# Mutating a minibinder against the glutamate mutase sigma subunit

A tryptophan on one helix of the target, the glutamate mutase sigma subunit from Actinomycetes, lay against several hydrophobic side chains of a 78-residue starting minibinder. All structures and binding effects described here were computed, and none was measured.

Target sequence: MSTSFRCLVSTVESDSHIWNLVYLQKLLEEHGGLVRNLGSCTPVPVVLRGIEEHRPDLLVVSSINGHGHHGARVLMTELRSRGIELPCVVGGKLTTSESDNDRVRRDLIDQGWTDVFTGEEAVPRFRDFLHQGKQHGFAAWQPPSAPVPPWDNPELVIAGAV

Starting binder: PTVDDAIKFLFNYADYLINELGYSKAQAIVAGFDYIEMMINLYPEERSFWQAVNDKLTDLLDLVWDPLKDELRKLADF

A model of the two together, with the target as the first chain:
């Protein structure tokens, strides 16, 4: 893994927010990213052409309109239908309720997303992801939160739920 | 109008927001990018011009990034 990496930044097709993409570009550049910013309201064909033209190590998708969960699922379906295995991450506000963040993250990871960065700790988690990906490749990333088994959570064992 | 003309307008716009409307520097910077977003939405046939303006404004952000990045982060969702 070199000290730099190539990446695309985009939104989902239904999201038009430019500032979040610009902030994301600056954050990626701070970590050695060579960034191609695809702009807001990114259609899937534009993402596909960006992958071919830029040959990135990472696709980073942002959505803050509350409907990004659906858009992220649609994008991954299209990528998989074309056999693309590029590491992909998505973050921002993907639903209208933050209480859904863990469920949405699990769903998207199960679909093939490398990880999902939502909530108050999204930025520090994303920085750690970038640091590790630079050193070991982004495809090697293992999302850090595994389910806590009931026997490793004394509160659940005491309650007798598991 | 050129990309440099648009950048000059956006700096004047930021000065207006700060001096007349009480915006912080970070708020005014974000408002400049919001203006570009609005122009792309209103005039999609001019997207390549406004994307070039966005690219240049993003490069210029490097000049103030370090002292403002914590405040700018609060104005972004990721």
């Amino acid at each position: 893994m070199s000290t730099s990496f190539r990446c695309l930044v985009s939104t989902v097709e239904s999201d038009s927010h430019i500032w979040n993409l610009v902030y994301l570009q600056k954050l990626l550049e701070e970590h050695g990213g060579l960034v191609r910013n695809l702009g807001s309201c990114t259609p899937v064909p534009v993402v596909l052409r960006g992958i071919e033209e830029h040959r990135p190590d990472l696709l980073v998708v942002s959505s803050i309109n509350g409907h990004g969960h659906h858009g992220a699922r649609v994008l991954m379906t299209e990528l998989r239908s074309r056999g693309i295995e590029l590491p992909c991450v998505v973050g921002g506000k993907l639903t209208t309720s933050e209480s859904d963040n863990d469920r949405v993250r699990r769903d998207l990871i199960d679909q093939g997303w490398t990880d999902v960065f939502t909530g108050e700790e999204a930025v520090p988690r994303f920085r750690d992801f970038l640091h590790q990906g630079k050193q070991h490749g982004f495809a090697a990333w293992q999302p850090p939160s595994a389910p806590v088994p009931p026997w490793d959570n004394p509160e659940l064992v005491i309650a007798g739920a598991v | 109008p050129t990309v440099d003309d648009a950048i000059k307008f956006l700096f004047n716009y930021a000065d207006y927001l700060i001096n007349e409307l009480g915006y912080s520097k970070a708020q005014a910077i974000v408002a400049g990018f919001d203006y570009i977003e609005m122009m792309i939405n209103l005039y999609p046939e001019e997207r390549s011009f406004w994307q070039a303006v966005n690219d240049k404004l993003t490069d210029l952000l490097d000049l103030v990034w370090d002292p403002l990045k914590d405040e700018l982060r609060k104005l972004a969702d990721f």

That tryptophan, Trp19, met binder Val30 and Phe33 from helix 2 and Leu61 and Leu72 from helix 3. Farther along the target helix, Lys26 and Glu30 formed salt bridges with binder Asp62 and Lys69. The binder's C-terminal loop reached target Leu24 and Phe126.

A script chose the mutations. Each design was made from, and compared with, the best design so far, called the reference.

## Design 1: F33I and L61D

F33I and L61D together were predicted to weaken binding greatly, and no reliable pose emerged. Binder Phe33 had packed against target Ile18, Trp19 and Val22, and binder Leu61 against Trp19 and Lys26. Shrinking one side chain and charging the other probably disrupted the nonpolar cover of Trp19, although their effects could not be separated.

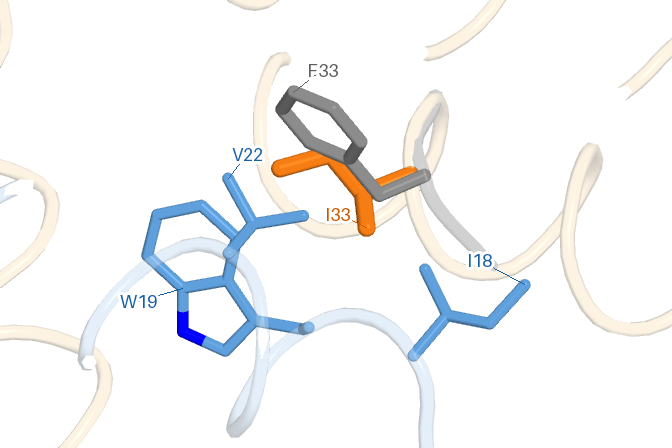
F33I, with the variant laid onto the earlier pose near target Ile18, Trp19 and Val22 (old side chain gray, new one orange, target residues blue). These views use one predicted model apiece and draw its polar contacts as dashes; the text goes by what most predictions agree on, which may be fewer bonds.

## Design 2: R47F and L75F

With R47F and L75F, predicted binding was stronger. In helix 3, Arg47 had hydrogen-bonded to the backbone of target Leu38, whereas Phe47 only brushed Leu38 and Ser40. Phe75 grazed target Trp19, as the leucine had, and also Asn20.

Elsewhere, binder Phe78 gained packing on target Tyr23 and Leu27, while binder Thr58 lost its backbone hydrogen bond to Lys26. The new rings' faint contacts did not explain the gain, which may have been indirect. Both mutations entered the reference.

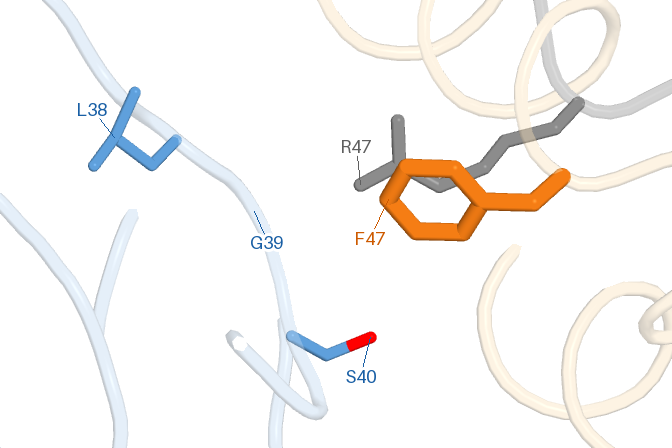
R47F beside target Leu38, Gly39 and Ser40.

## Design 3: E37K and I40L

The E37K and I40L pair was far inferior by the score and gave no dependable pose. Binder Glu37, in helix 2, had packed on target Ser16 and Ile18 and hydrogen-bonded to the Ile18 backbone. Binder Ile40 had scarcely reached Ile18 and Ser40. The charge reversal seemed the likelier cause, since lysine cannot accept a hydrogen bond from a backbone amide, but it was not tested alone.

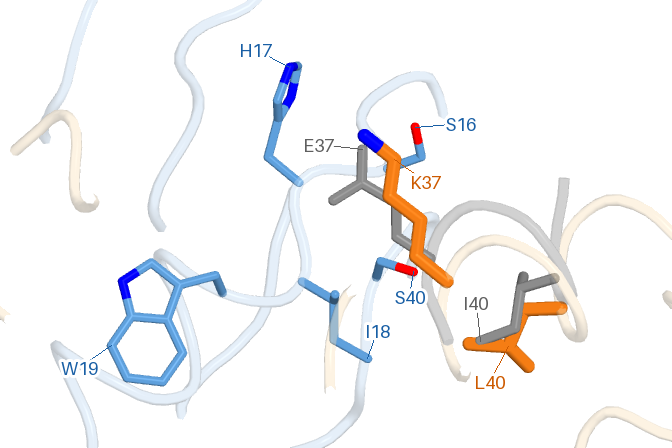
E37K and I40L near target Ser16, His17, Ile18, Trp19 and Ser40.

## Design 4: V30F and N54L

Combining V30F with N54L was predicted to weaken binding. Binder Phe30 packed on target Trp19, as valine had, and Leu54 turned the asparagine's glancing contact with target Ile18 into packing. Binder Thr58 regained its bond to Lys26, but Phe78 left Leu27. The larger ring at position 30 may have crowded Trp19, though the contacts gave no clear cause.

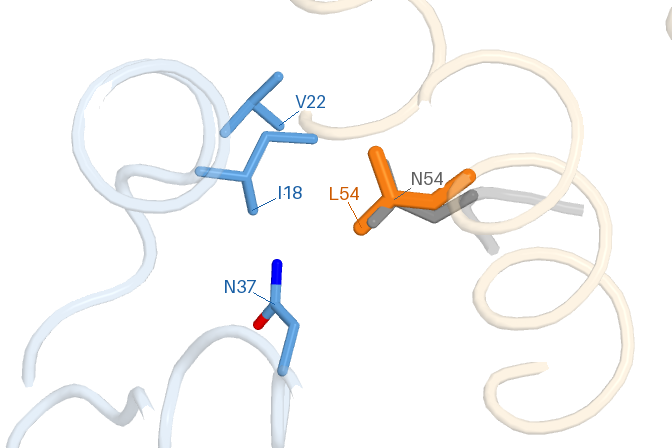
N54L beside target Ile18, Val22 and Asn37.

## Design 5: R73A

R73A left predicted binding about the same. Binder Ala73 still packed on target Tyr23, suggesting that this contact needed little of arginine's long side chain. The reference kept Arg73.

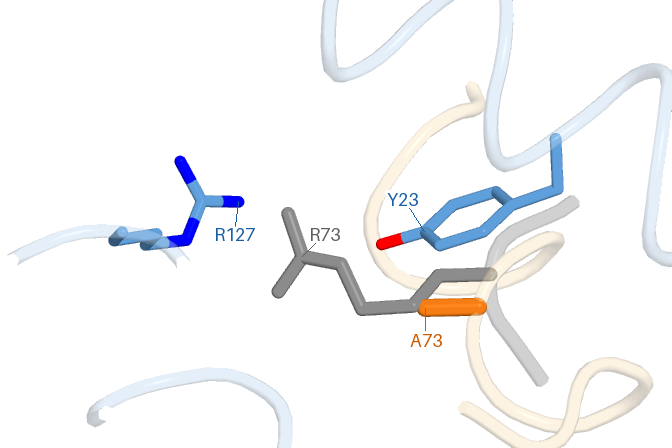
R73A near target Tyr23 and Arg127.

## Design 6: E37R

Predicted binding was much weaker with E37R alone. Binder Arg37 still packed on target Ile18 but lost the backbone hydrogen bond and the packing on Ser16. Binder Phe78 also left Tyr23, while Thr58 recovered its bond to Lys26.

Target Ile18 lies at the start of a helix, where exposed backbone amides and the helix dipole suit a carboxylate. A positive side chain probably could not fill that role.

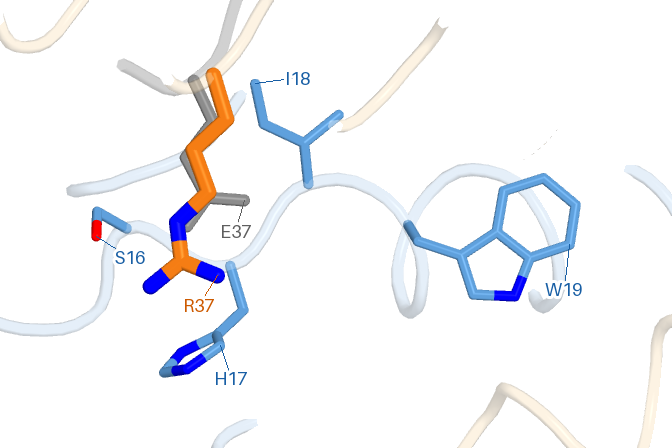
E37R beside target Ser16, His17, Ile18 and Trp19.

## Design 7: D34W and L72Y

D34W with L72Y was predicted to weaken binding sharply. Binder Trp34 only skimmed target Trp19, like the aspartate before it, and Tyr72 packed on Trp19 as leucine had. Binder Phe78 lost Tyr23 and Leu27, while Thr58 regained its bond to Lys26. The added bulk brought no new partners and may have shifted the binder.

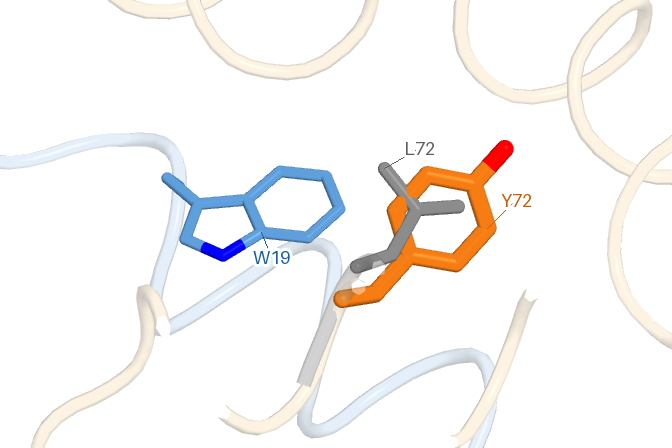
L72Y against target Trp19.

## Design 8: I36L and L72Y

Pairing I36L with L72Y gave a design far inferior by the score, with no trustworthy pose. Binder Ile36 had been only marginally in contact with target Ile18, whereas Leu72 had packed on Trp19. Both designs containing Tyr72 fared badly, hinting that a large, polar-tipped ring fitted poorly there, but each carried another mutation.

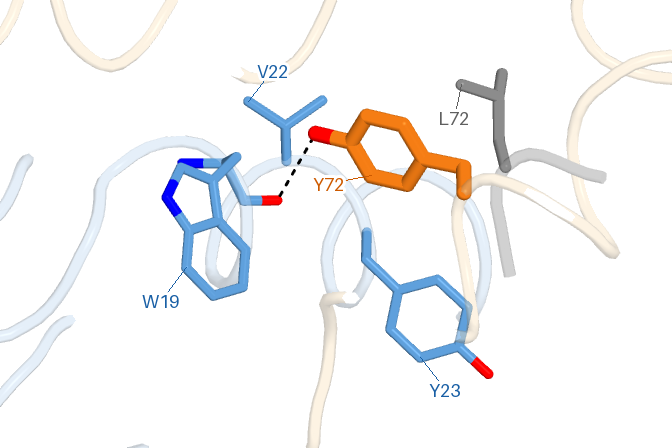
L72Y near target Trp19, Val22 and Tyr23.

## Design 9: A76F

A76F was predicted to strengthen binding. In the binder's C-terminal loop, Ala76 had packed only on target Tyr23. Phe76 reached Asn20, Tyr23, Leu24 and Val123, apparently filling a largely nonpolar space between two target helices.

Its neighbors adjusted: binder Leu72 gained packing on Tyr23, the Phe75 backbone hydrogen-bonded to Trp19, and Asp77 formed a salt bridge with target Lys93. Binder Phe78 gave up Tyr23, Leu27 and Val123. This design became the reference.

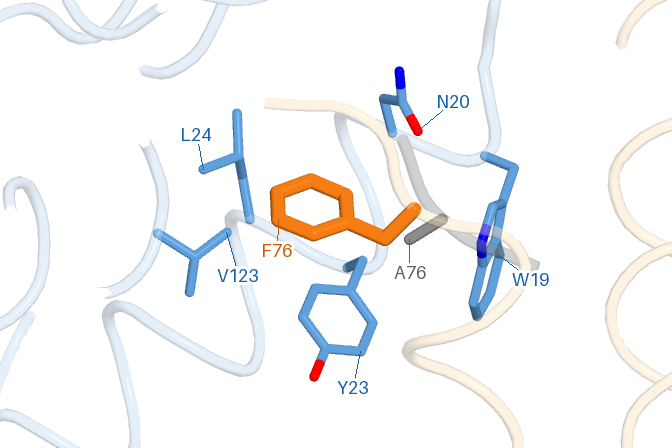
A76F among target Trp19, Asn20, Tyr23, Leu24 and Val123.

## Design 10: E37H

E37H made predicted binding much weaker. Binder His37 packed on target Ser16 and Ile18 and hydrogen-bonded to Ser40 and the Ser16 backbone. It lost the glutamate's packing on His17 and its bond to the Ile18 backbone, and binder Phe75 lost its bond to Trp19. As with arginine, the result suggested that the carboxylate at the start of the helix mattered, and new hydrogen bonds nearby did not make up for it.

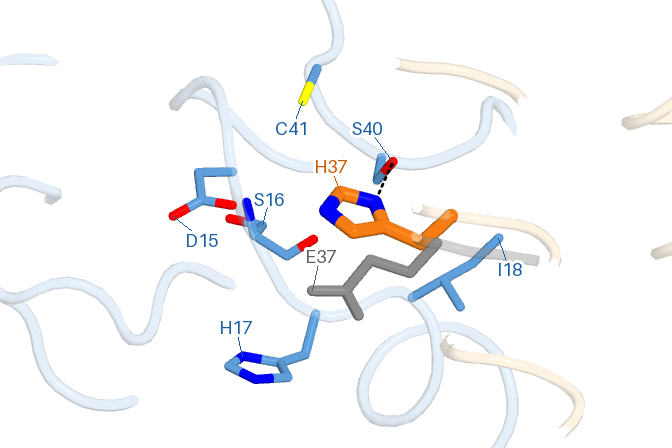
E37H near target Ser16, His17, Ile18 and Ser40.

## Design 11: F75Y and F78W

The design with F75Y and F78W was superior by the score. Binder Phe78 had occupied a pocket lined by target Leu24, Val60, Ser62, Gly91, Phe117 and Phe126. Trp78 kept those contacts, added Gly92 and Ala122, and hydrogen-bonded to Ser62 and the Gly91 backbone. An indole offers both a broad nonpolar face and an NH group, which plausibly suited this partly polar pocket.

Binder Tyr75 lost the backbone bond to Trp19 and only lightly touched Trp19 and Asn20. Binder Asp77 gained a backbone bond to Lys93, and Leu72 left Tyr23. The contacts pointed to Trp78 without isolating it, and both mutations were carried forward.

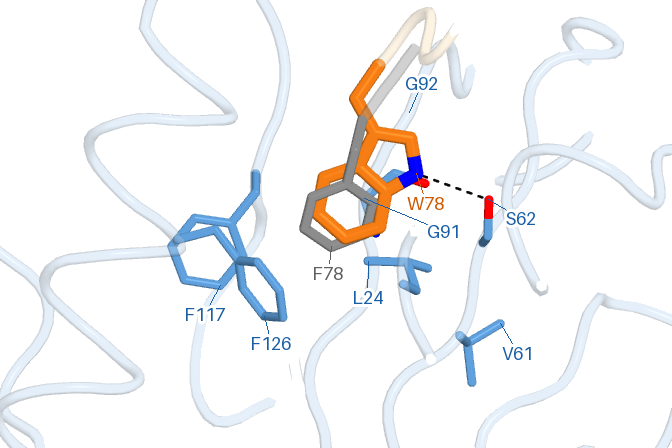
F78W among target Leu24, Ser62, Gly91, Gly92, Phe117 and Phe126.

## Design 12: N41D and T58N

Predicted binding was weaker after N41D and T58N. Binder Asp41 hydrogen-bonded to target Ser16, which the asparagine had hardly touched. Binder Asn58 kept the packing on Val22 and the backbone bond to Lys26, lost the packing on Gln25, and added hydrogen bonds to Gln25 and Lys26. These bonds may not have repaid the cost of removing water from polar groups, but the cause remained uncertain.

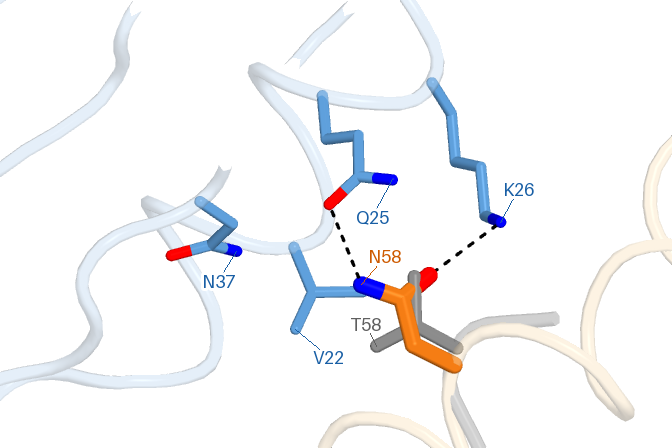
T58N near target Val22, Gln25, Lys26 and Asn37.

## Design 13: N54I

N54I made no appreciable difference to predicted binding and was not kept. Binder Ile54 packed on target Ile18, where asparagine had only grazed Ile18, Val22 and Asn37. This tolerance of an aliphatic side chain cast more suspicion on V30F in design 4, although leucine and isoleucine need not behave alike.

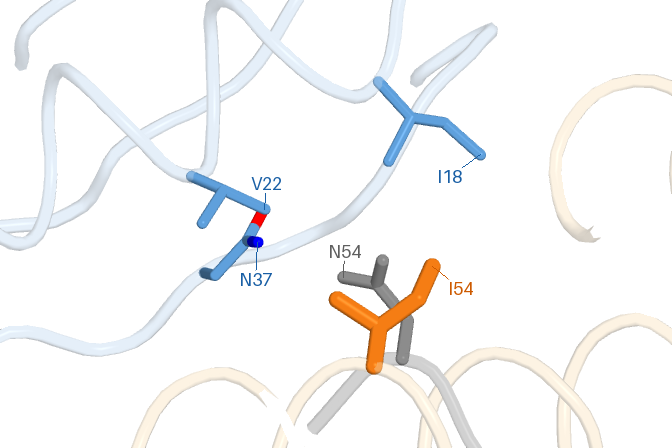
N54I beside target Ile18, Val22 and Asn37.

## Design 14: L21K and W78F

L21K together with W78F was inferior by the score. Binder position 21, in helix 1, had no lasting target contact with either side chain. Phe78 stayed in the pocket but lost the packing on target Gly92 and Ala122 and the hydrogen bonds to Ser62 and Gly91, making a backbone bond to Gly92 instead.

Binder Leu72 and Tyr75 recovered their earlier interactions with Tyr23 and Trp19, and Asp77 traded its backbone bond to Lys93 for packing. The result supported tryptophan at position 78, though Lys21 could have affected the binder's fold.

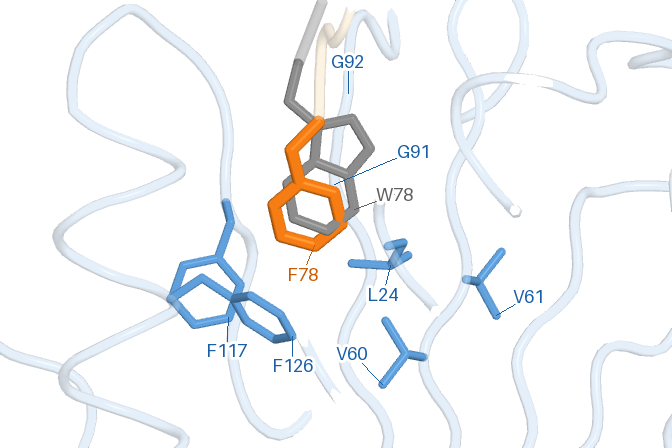
W78F among target Leu24, Val60, Gly91, Gly92, Phe117 and Phe126.

## Design 15: K69Y and F76Y

K69Y and F76Y were predicted to weaken binding severely, leaving no credible pose. The first removed the binder's salt bridge partner for target Glu30. The second added a hydroxyl to the ring that had packed on target Asn20, Tyr23, Leu24 and Val123, where a polar tip may have been hard to bury. Either could have been responsible.

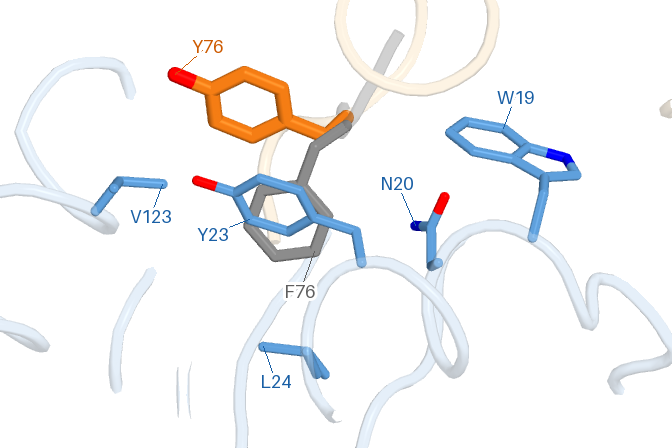
F76Y near target Trp19, Asn20, Tyr23, Leu24 and Val123.

## Design 16: W65N

With W65N, predicted binding was weaker. Binder Trp65, in helix 3, had packed on target Tyr23, Lys26 and Glu30 and hydrogen-bonded to Glu30. Asn65 made no persistent contact, probably because it was too short. Binder Tyr75 gained packing on Trp19 and Asp66 no longer sat close to the like-charged Glu30, but these changes did not offset the loss.

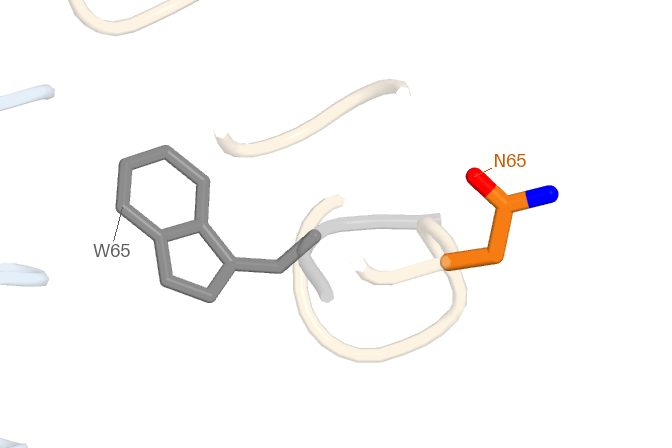
W65N, with the old binder laid onto the new pose and no target residue close enough to be drawn.

## The final design and what the predictions favor

Design 11 was the best overall, carrying R47F, L75Y, A76F and F78W relative to the start. Its predicted binding was far stronger than the starting binder's, and its interface was modelled with confidence.

Final binder: PTVDDAIKFLFNYADYLINELGYSKAQAIVAGFDYIEMMINLYPEEFSFWQAVNDKLTDLLDLVWDPLKDELRKYFDW

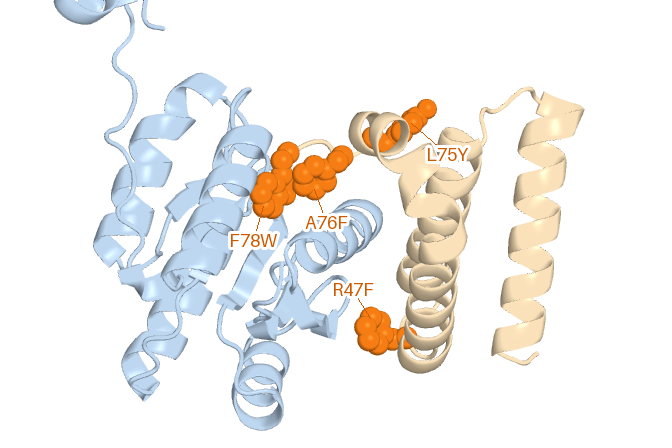
The final complex, with the target pale blue, the binder pale orange and side chains that differ from the start as orange spheres.

The predictions favored large aromatic side chains in the binder's C-terminal loop: phenylalanine at 76 against target Tyr23, Leu24 and Val123 and, less directly shown, tryptophan at 78 in the pocket by Ser62 and Gly91. They also favored glutamate at binder position 37, bonded to the target Ile18 backbone, and tryptophan at 65, spanning Tyr23, Lys26 and Glu30.

Around target Trp19, they favored keeping binder Val30, Phe33, Leu61 and Leu72, though these were only changed in paired mutations. The best design also retained the salt bridges from binder Asp62 and Lys69 to target Lys26 and Glu30. Binder positions 54 and 73 each tolerated a substitution, and the separate roles of 47 and 75 stayed unresolved.

The clearest things to avoid were a basic residue or histidine at binder position 37 and a short polar residue at 65. Extra bulk or charge against target Trp19, and tyrosine at binder position 69 or 76, were suspect on weaker evidence. Added hydrogen bonds did not by themselves ensure stronger predicted binding.